# Fitting a helical minibinder to a cyclic nucleotide-binding protein

How does a binder bury exposed leucines when lysine, arginine and acidic side chains stand all around them? Nonpolar surface gains from being covered, but polar groups that lose their water need new partners. That is the problem posed by this largely helical site on a cyclic nucleotide-binding protein from Rhodobacterales.

The target sequence is: MSLDDAVGALRACTVFRRIDDGRLKLIALTGETLSYREGETLFARGDAGDAAYLVLSGAAEVRMDPAAAPVARLERGELFGEIAALCDRPRIAFVIAAAPLVVLRLDRGVLRRLLAEFGDLALEVIRLMADRLETANLKLAARDARDAAHTDS

The starting design, an 85-residue minibinder, is: PSNEELLEMRKDLKKQLNKTLKKIKKYKDKAKELEDEGDPDNIADIKYYKKMKQENVDLFKKLYRKYYKVHMKLVDAGVIEEDDF

Backbone model:
């Protein structure tokens, strides 16, 4: 994985896209690159959340239980685990490699320093959470409409 | 300083920044190699390489603040485009 490839993935992430290239290069170099085979667990529900991860290549799935259907898929440029790392909370789900997977691991210290240096980073995290909430509400509304249609039959 | 002087300063700072990035990678990799060996006699060397990595991280931040100021003066003057790093 080249430095340019890692910076590209950081730039694709809505949280990091406004950070200047020099600092993105530093983040990519000081973060830890980890590789996983398909089916490997990155972390389990209940684990300590001391880092966030950015998908550099491949894909991961979010599952509430290893045997359950995935509730989300994570691909290149997607950040995950940031809330648990920043809020000192246990992981709330399993994250499992869905393909050969490469991630950049950003520990809590790195994340906190970035938030302190870039006021706009905190705003981007808030925007990400707002977008996720809006998406969840739209999915819930669509499910309620389908359920209402079936009930009326 | 003139636009030509700023261009030369920017070029020199970019060279120093790239050299510093190489040092950060070097010391990070050396510390990782010793950690993977798992030999307790390496603890002092691991600590030394982590310190050297951090010193170069701090140097990079300092140099980049200077670089960015020079870069933006040139962008504001219309000499270069904003995303030229």
């Amino acid at each position: 994985m080249s430095l340019d490839d890692a910076v590209g993935a950081l730039r694709a992430c809505t949280v990091f896209r406004r950070i200047d290239d020099g600092r993105l290069k530093l983040i990519a170099l000081t973060g830890e690159t980890l590789s996983y085979r398909e089916g490997e667990t990155l972390f389990a529900r209940g684990d300590a959340g001391d880092a966030a991860y950015l998908v550099l290549s491949g894909a991961a799935e979010v599952r509430m239980d290893p045997a359950a259907a995935p509730v989300a898929r994570l691909e290149r440029g997607e950040l995950f685990g940031e809330i648990a790392a920043l809020c000192d909370r246990p992981r709330i789900a399993f994250v499992i490699a869905a393909a050969p997977l490469v991630v950049l691991r950003l520990d809590r210290g790195v994340l906190r320093r970035l938030l302190a240096e870039f006021g706009d980073l905190a705003l981007e995290v808030i925007r990400l959470m707002a977008d996720r909430l809006e998406t969840a509400n739209l999915k819930l509304a669509a499910r309620d409409a389908r359920d209402a249609a079936h009930t009326d039959s | 300083p003139s636009n030509e002087e700023l261009l030369e300063m920017r070029k020199d700072l970019k060279k120093q920044l790239n050299k510093t990035l190489k040092k950060i990678k070097k010391y990070k990799d050396k510390a990782k190699e010793l950690e993977d060996e798992g030999d307790p006699d390496n603890i002092a060397d691991i600590k030394y390489y982590k310190k050297m990595k951090q010193e170069n991280v701090d140097l990079f931040k300092k140099l980049y603040r200077k670089y960015y100021k020079v870069h933006m003066k040139l962008v504001d003057a219309g000499v270069i485009e904003e995303d030229d790093f």

All structures and changes in binding described here are computed, and none is measured. Mutations always refer to the binder, and each variant is compared with the working design, the best one up to that point.

## The second helix opposite the target's G22

The first variant is E33K+F60Y, with one mutation in each binder helix. The starting design cannot be placed reliably on the target, so neither old residue has contacts to describe. Carrying both mutations, the binder is predicted to form a stronger interaction, and this becomes the working design. Y60 hydrogen-bonds to the backbone of the target's G22 and lies against G22 and L26, while K33 makes no lasting contact. That points toward the tyrosine, but the two mutations are not tested separately.

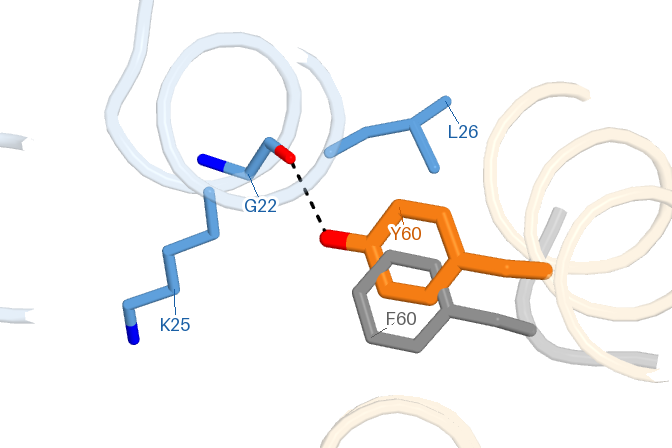
F60Y beside the target's G22, K25 and L26, with the old side chain in gray, the new one in orange and target residues in blue. Throughout, dashed lines are the polar contacts of just the one model drawn; the text follows the consensus of the predictions, so the two can differ.

Y64F, one turn along, removes the hydroxyl from a tyrosine that hydrogen-bonds to the target's D20 and rests against D20, G22 and R23. The mutation appears detrimental to predicted binding. The binder no longer has a well-defined position, which suggests that a bare ring is a poor partner for this polar patch.

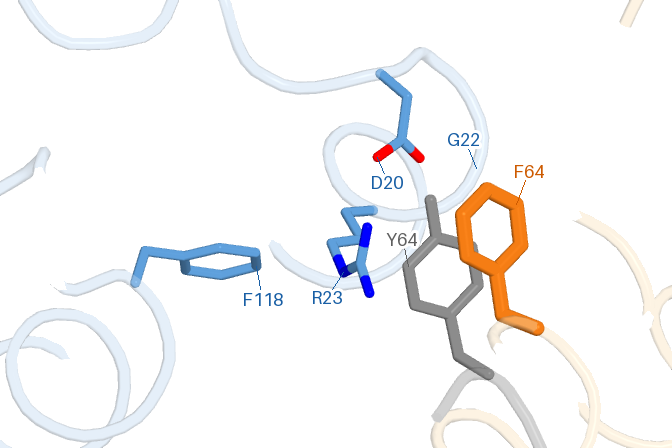
Y64F near the target's D20, G22, R23 and F118.

K28N+Y60W shortens a lysine that hydrogen-bonds to the backbone of the target's A28 and G31, and enlarges the ring lying over G22 and L26. The pair leaves a weaker binder in the prediction, with an uncertain placement. Asparagine may fall short of the backbone, or tryptophan may fit badly where tyrosine sat; either could be responsible.

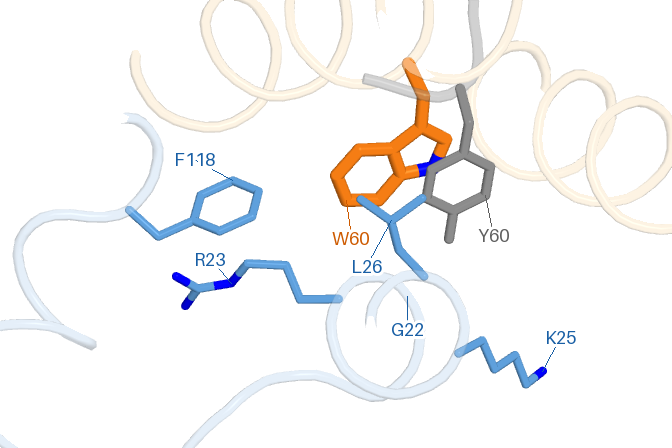
Y60W with the target's G22, R23, K25, L26 and F118.

Y60M+F85Y replaces the same tyrosine and adds a hydroxyl to the binder's last residue, which leans on the target's D20. With these mutations, the modelled interaction is much weaker than that of the working design. No dependable arrangement emerges. Methionine offers neither a flat ring nor a hydroxyl, though the terminal mutation may share the blame.

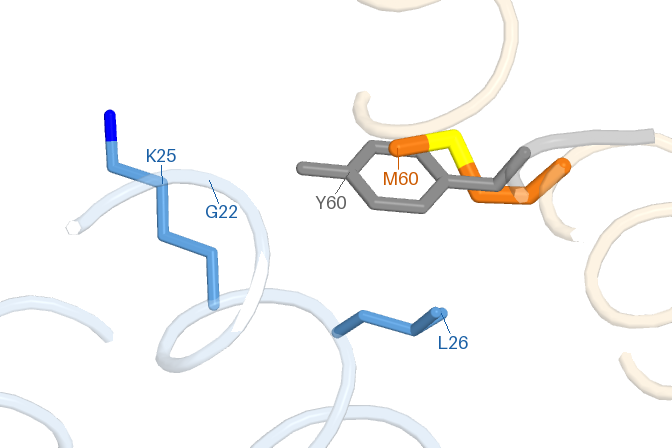
Y60M beside the target's G22, K25 and L26.

## The first helix opposite the target's L29

L21R+Y60F changes a leucine that sits against the target's K25 and L29, and removes the hydroxyl from the tyrosine bonded to G22. The combination appears strongly detrimental to computed binding, and the binder's position becomes uncertain. Arginine would bring positive charge next to a target lysine, while phenylalanine cannot make the backbone hydrogen bond. Their separate costs are unknown.

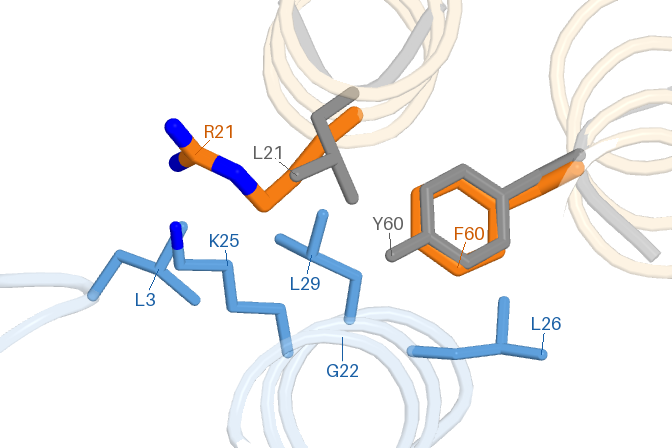
L21R+Y60F laid onto the earlier design's pose, with the target's L3, G22, K25, L26 and L29.

L21Y+K25F puts aromatic rings in place of that leucine and of the binder's K25, which only grazes the target's L29. This leaves a much weaker predicted binder, again without a settled position. The rings may be too bulky for the space between the helices, although neither is tested alone.

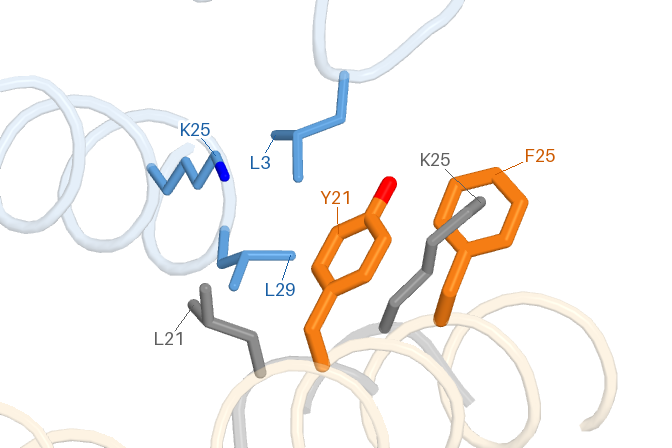
L21Y+K25F facing the target's L3, K25 and L29.

L21I keeps the size of the side chain touching the target's K25 and L29 but moves its branch closer to the backbone. Carrying it, the binder is predicted to interact more strongly, and the mutation joins the working design. I21 touches L29 but no longer K25, and the binder's V57 loses contact with the target's L26. These contacts do not explain the gain.

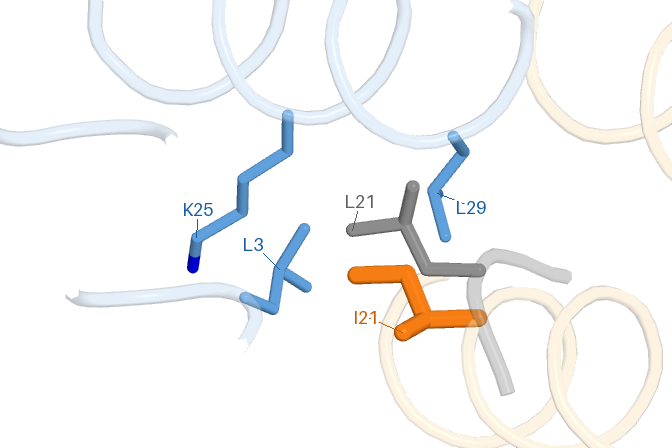
L21I alongside the target's L3, K25 and L29.

## The polar edge at the target's D20 and R23

Y68N shrinks a second-helix tyrosine that only brushes the target's D20 and R23. It appears detrimental to modelled binding. N68 has no persistent partner, and other binder residues adjust: K28 meets the target's L29, V57 regains L26, and F85 moves from D20 to G22. The tyrosine may help to seat the binder, but the contacts give no clear reason for the loss.

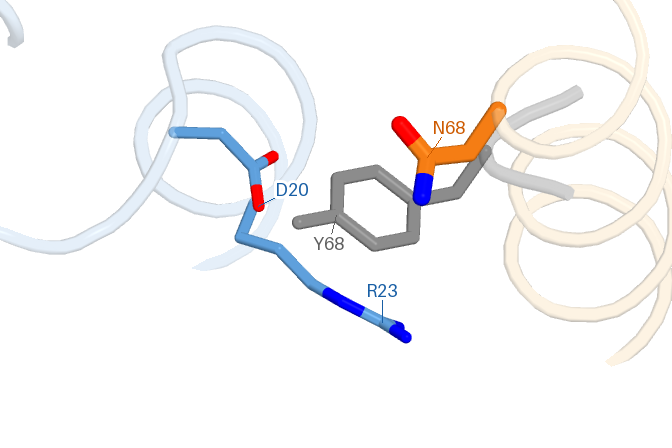
Y68N near the target's D20 and R23.

## The target's L29 and the backbone around it

I21K introduces a charge where isoleucine covers the target's L29. It leaves the binder far weaker in the prediction, with no reliable docking arrangement. Lysine would put an ammonium group by a nonpolar surface and near the target's own K25. This fits the earlier arginine variant and suggests that position 21 needs a compact, uncharged side chain.

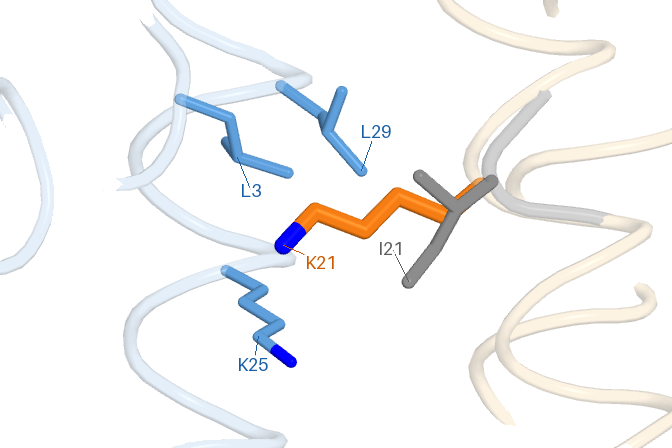
I21K laid onto the earlier design's pose, beside the target's L3, K25 and L29.

K28L removes the lysine that, in the current working design, hydrogen-bonds to the backbone of the target's L29 and G31. With leucine here, the computed interaction is much weaker, and the binder cannot be placed with confidence. Carbonyls at the end of a helix often lack partners, and lysine can reach them with a charged donor. Leucine has no donor and asparagine has less reach, which would fit both variants at this position.

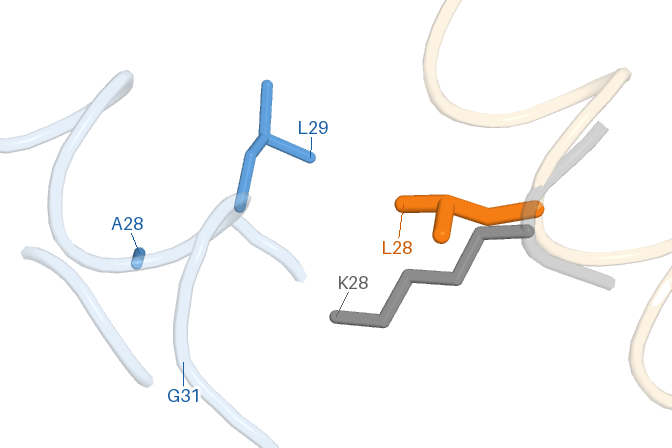
K28L opposite the target's A28, L29 and G31.

K53W, on the second helix, replaces a lysine that makes only glancing contact with the target's L29 and T30. It appears beneficial to predicted binding and is carried forward. W53 hydrogen-bonds to the backbone of L29 and lies against the target's E32, while the binder's K28 regains its bond to the A28 backbone. Tryptophan probably suits this spot because it combines a broad, rigid surface with a donor for an exposed carbonyl.

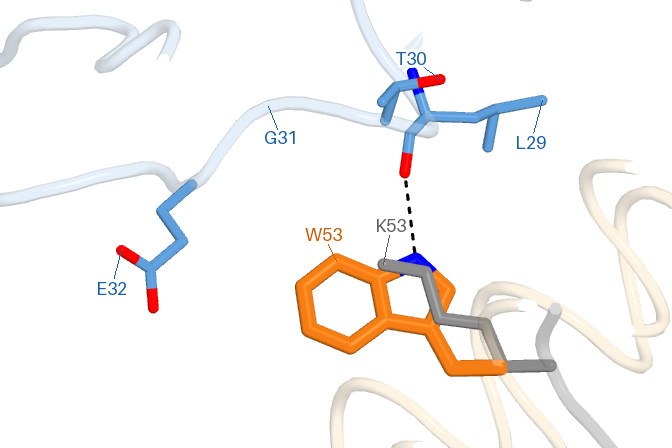
K53W with the target's L29, T30, G31 and E32.

## The surface between the target's L26 and F118

K61L replaces a lysine that lies against the target's L26 and forms a salt bridge with E117. It leaves a weaker binder in the model. L61 touches L26, R113, E117 and F118, and on the first helix I21 reaches the target's K25 and L26 while the binder's K25 reaches L3. However, the salt bridge is gone, Y60 and Y64 both leave G22, and Y64 loses its hydrogen bond to D20. The new packing apparently does not repay those losses.

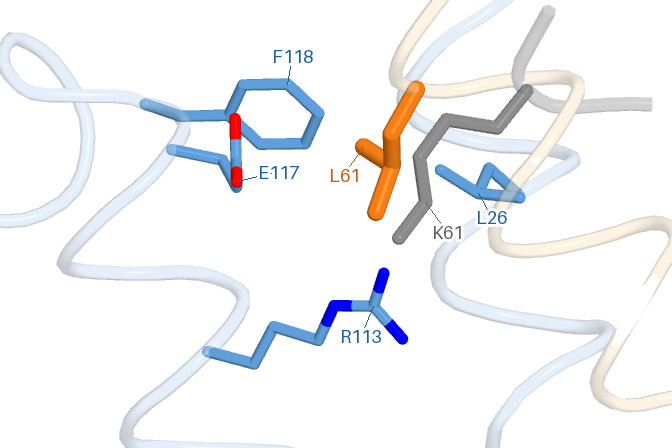
K61L among the target's L26, R113, E117 and F118.

K61F puts a ring in place of the same lysine, again giving up its bridge to E117. Carrying it, the binder is predicted to form a much stronger interaction, and this becomes the working design. F61 touches the target's L26, R113, E117 and F118, and also L114, which leucine did not reach.

The binder shifts on the target as well. I21 trades L29 for the target's K25 and L26, the binder's K25 meets L3, and Y60 leaves G22, hydrogen bond included. The likely difference from leucine is that the larger, flat ring fills this nonpolar recess well enough to outweigh the lost polar contacts.

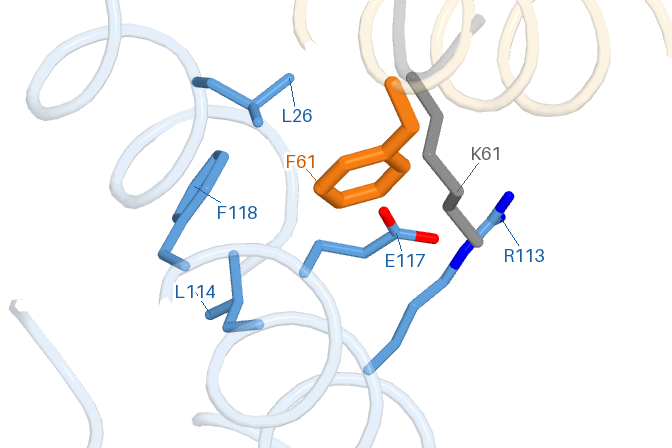
K61F with the target's L26, R113, L114, E117 and F118, the old binder being laid onto the new pose.

D58A removes a carboxylate, one turn from F61, that forms a salt bridge with the target's R113. It appears highly detrimental to computed binding, and the binder loses its defined position. Alanine cannot pair with arginine, so this bridge probably helps to hold the edge of the nonpolar patch. Unlike the bridge lost in K61F, it is exchanged for no new surface.

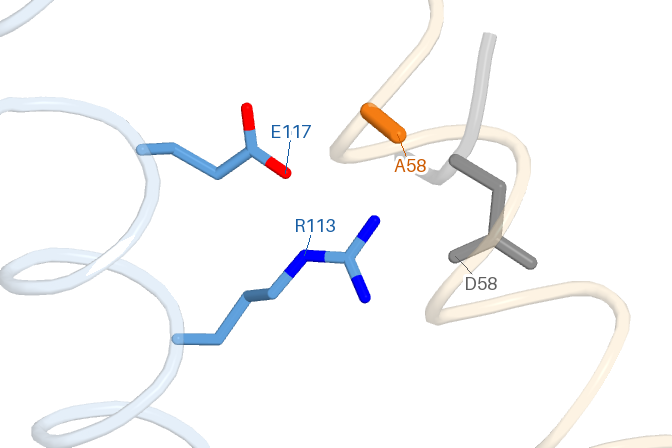
D58A opposite the target's R113 and E117.

## The contacts over the target's L26 and L29

I24F enlarges a first-helix isoleucine that rests against the target's L29. It leaves a far weaker predicted binder with no trustworthy placement. Although phenylalanine suits position 61, here it probably crowds a contact that isoleucine already fills.

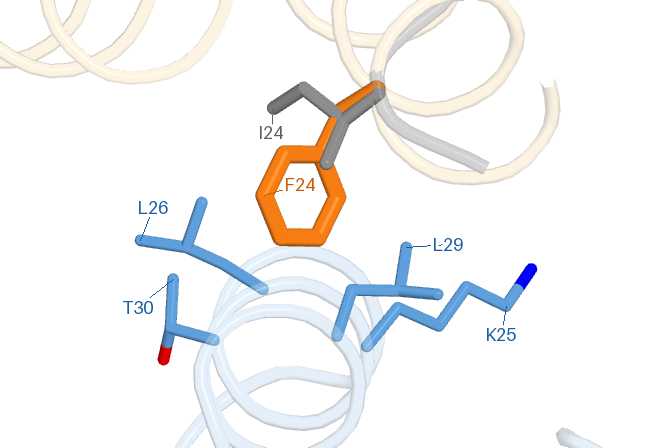
I24F laid onto the earlier design's pose, with the target's K25, L26, L29 and T30.

Y60Q replaces the tyrosine that, since the shift, lies against the target's R23 and L26. With glutamine, the modelled interaction is much weaker than that of the working design, and the binder's position is unresolved. The G22 hydrogen bond was already gone, so the loss probably reflects the ring's packing. The earlier variants with phenylalanine, tryptophan or methionine here are consistent with a preference for tyrosine's particular shape and polarity, though each also differed at a second position.

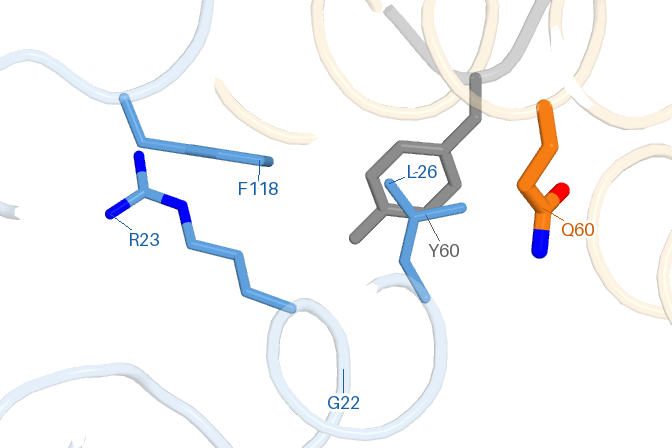
Y60Q near the target's G22, R23, L26 and F118.

## The whole interface

The best design overall carries L21I+E33K+K53W+F60Y+K61F. It is predicted to bind far better than the starting design, and its interface is modelled with confidence.

Its sequence is: PSNEELLEMRKDLKKQLNKTIKKIKKYKDKAKKLEDEGDPDNIADIKYYKKMWQENVDLYFKLYRKYYKVHMKLVDAGVIEEDDF

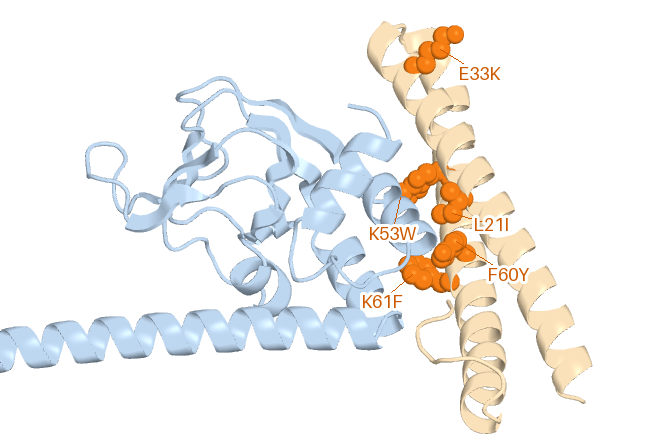
The final complex, with the target in pale blue, the binder in pale orange and the side chains that differ from the start as orange spheres.

The predictions favor a nonpolar center with side chains matched to the available space. At binder position 61 that means phenylalanine, reaching the target's L26, L114 and F118. At 21 and 24 it means compact isoleucines, against the target's K25 and L26 and against L29, respectively. Tyrosine is favored at 60, over R23 and L26.

Around that center, the predictions favor specific polar partners. The binder's K28 donates hydrogen bonds to the backbone of the target's A28, L29 and G31, and W53 bonds to the L29 backbone while lying against T30. D58 pairs with the target's R113, and Y64 now hydrogen-bonds to R23 and touches F118. The binder's R65 also bridges to E117, though it is never varied.

The changes to avoid, on these predictions, are positive charge at 21, extra bulk at 24, a side chain too small to repay the lost salt bridge at 61, and removal of the donor at 28, the acid at 58, the ring at 60, the hydroxyl at 64 or the peripheral tyrosine at 68.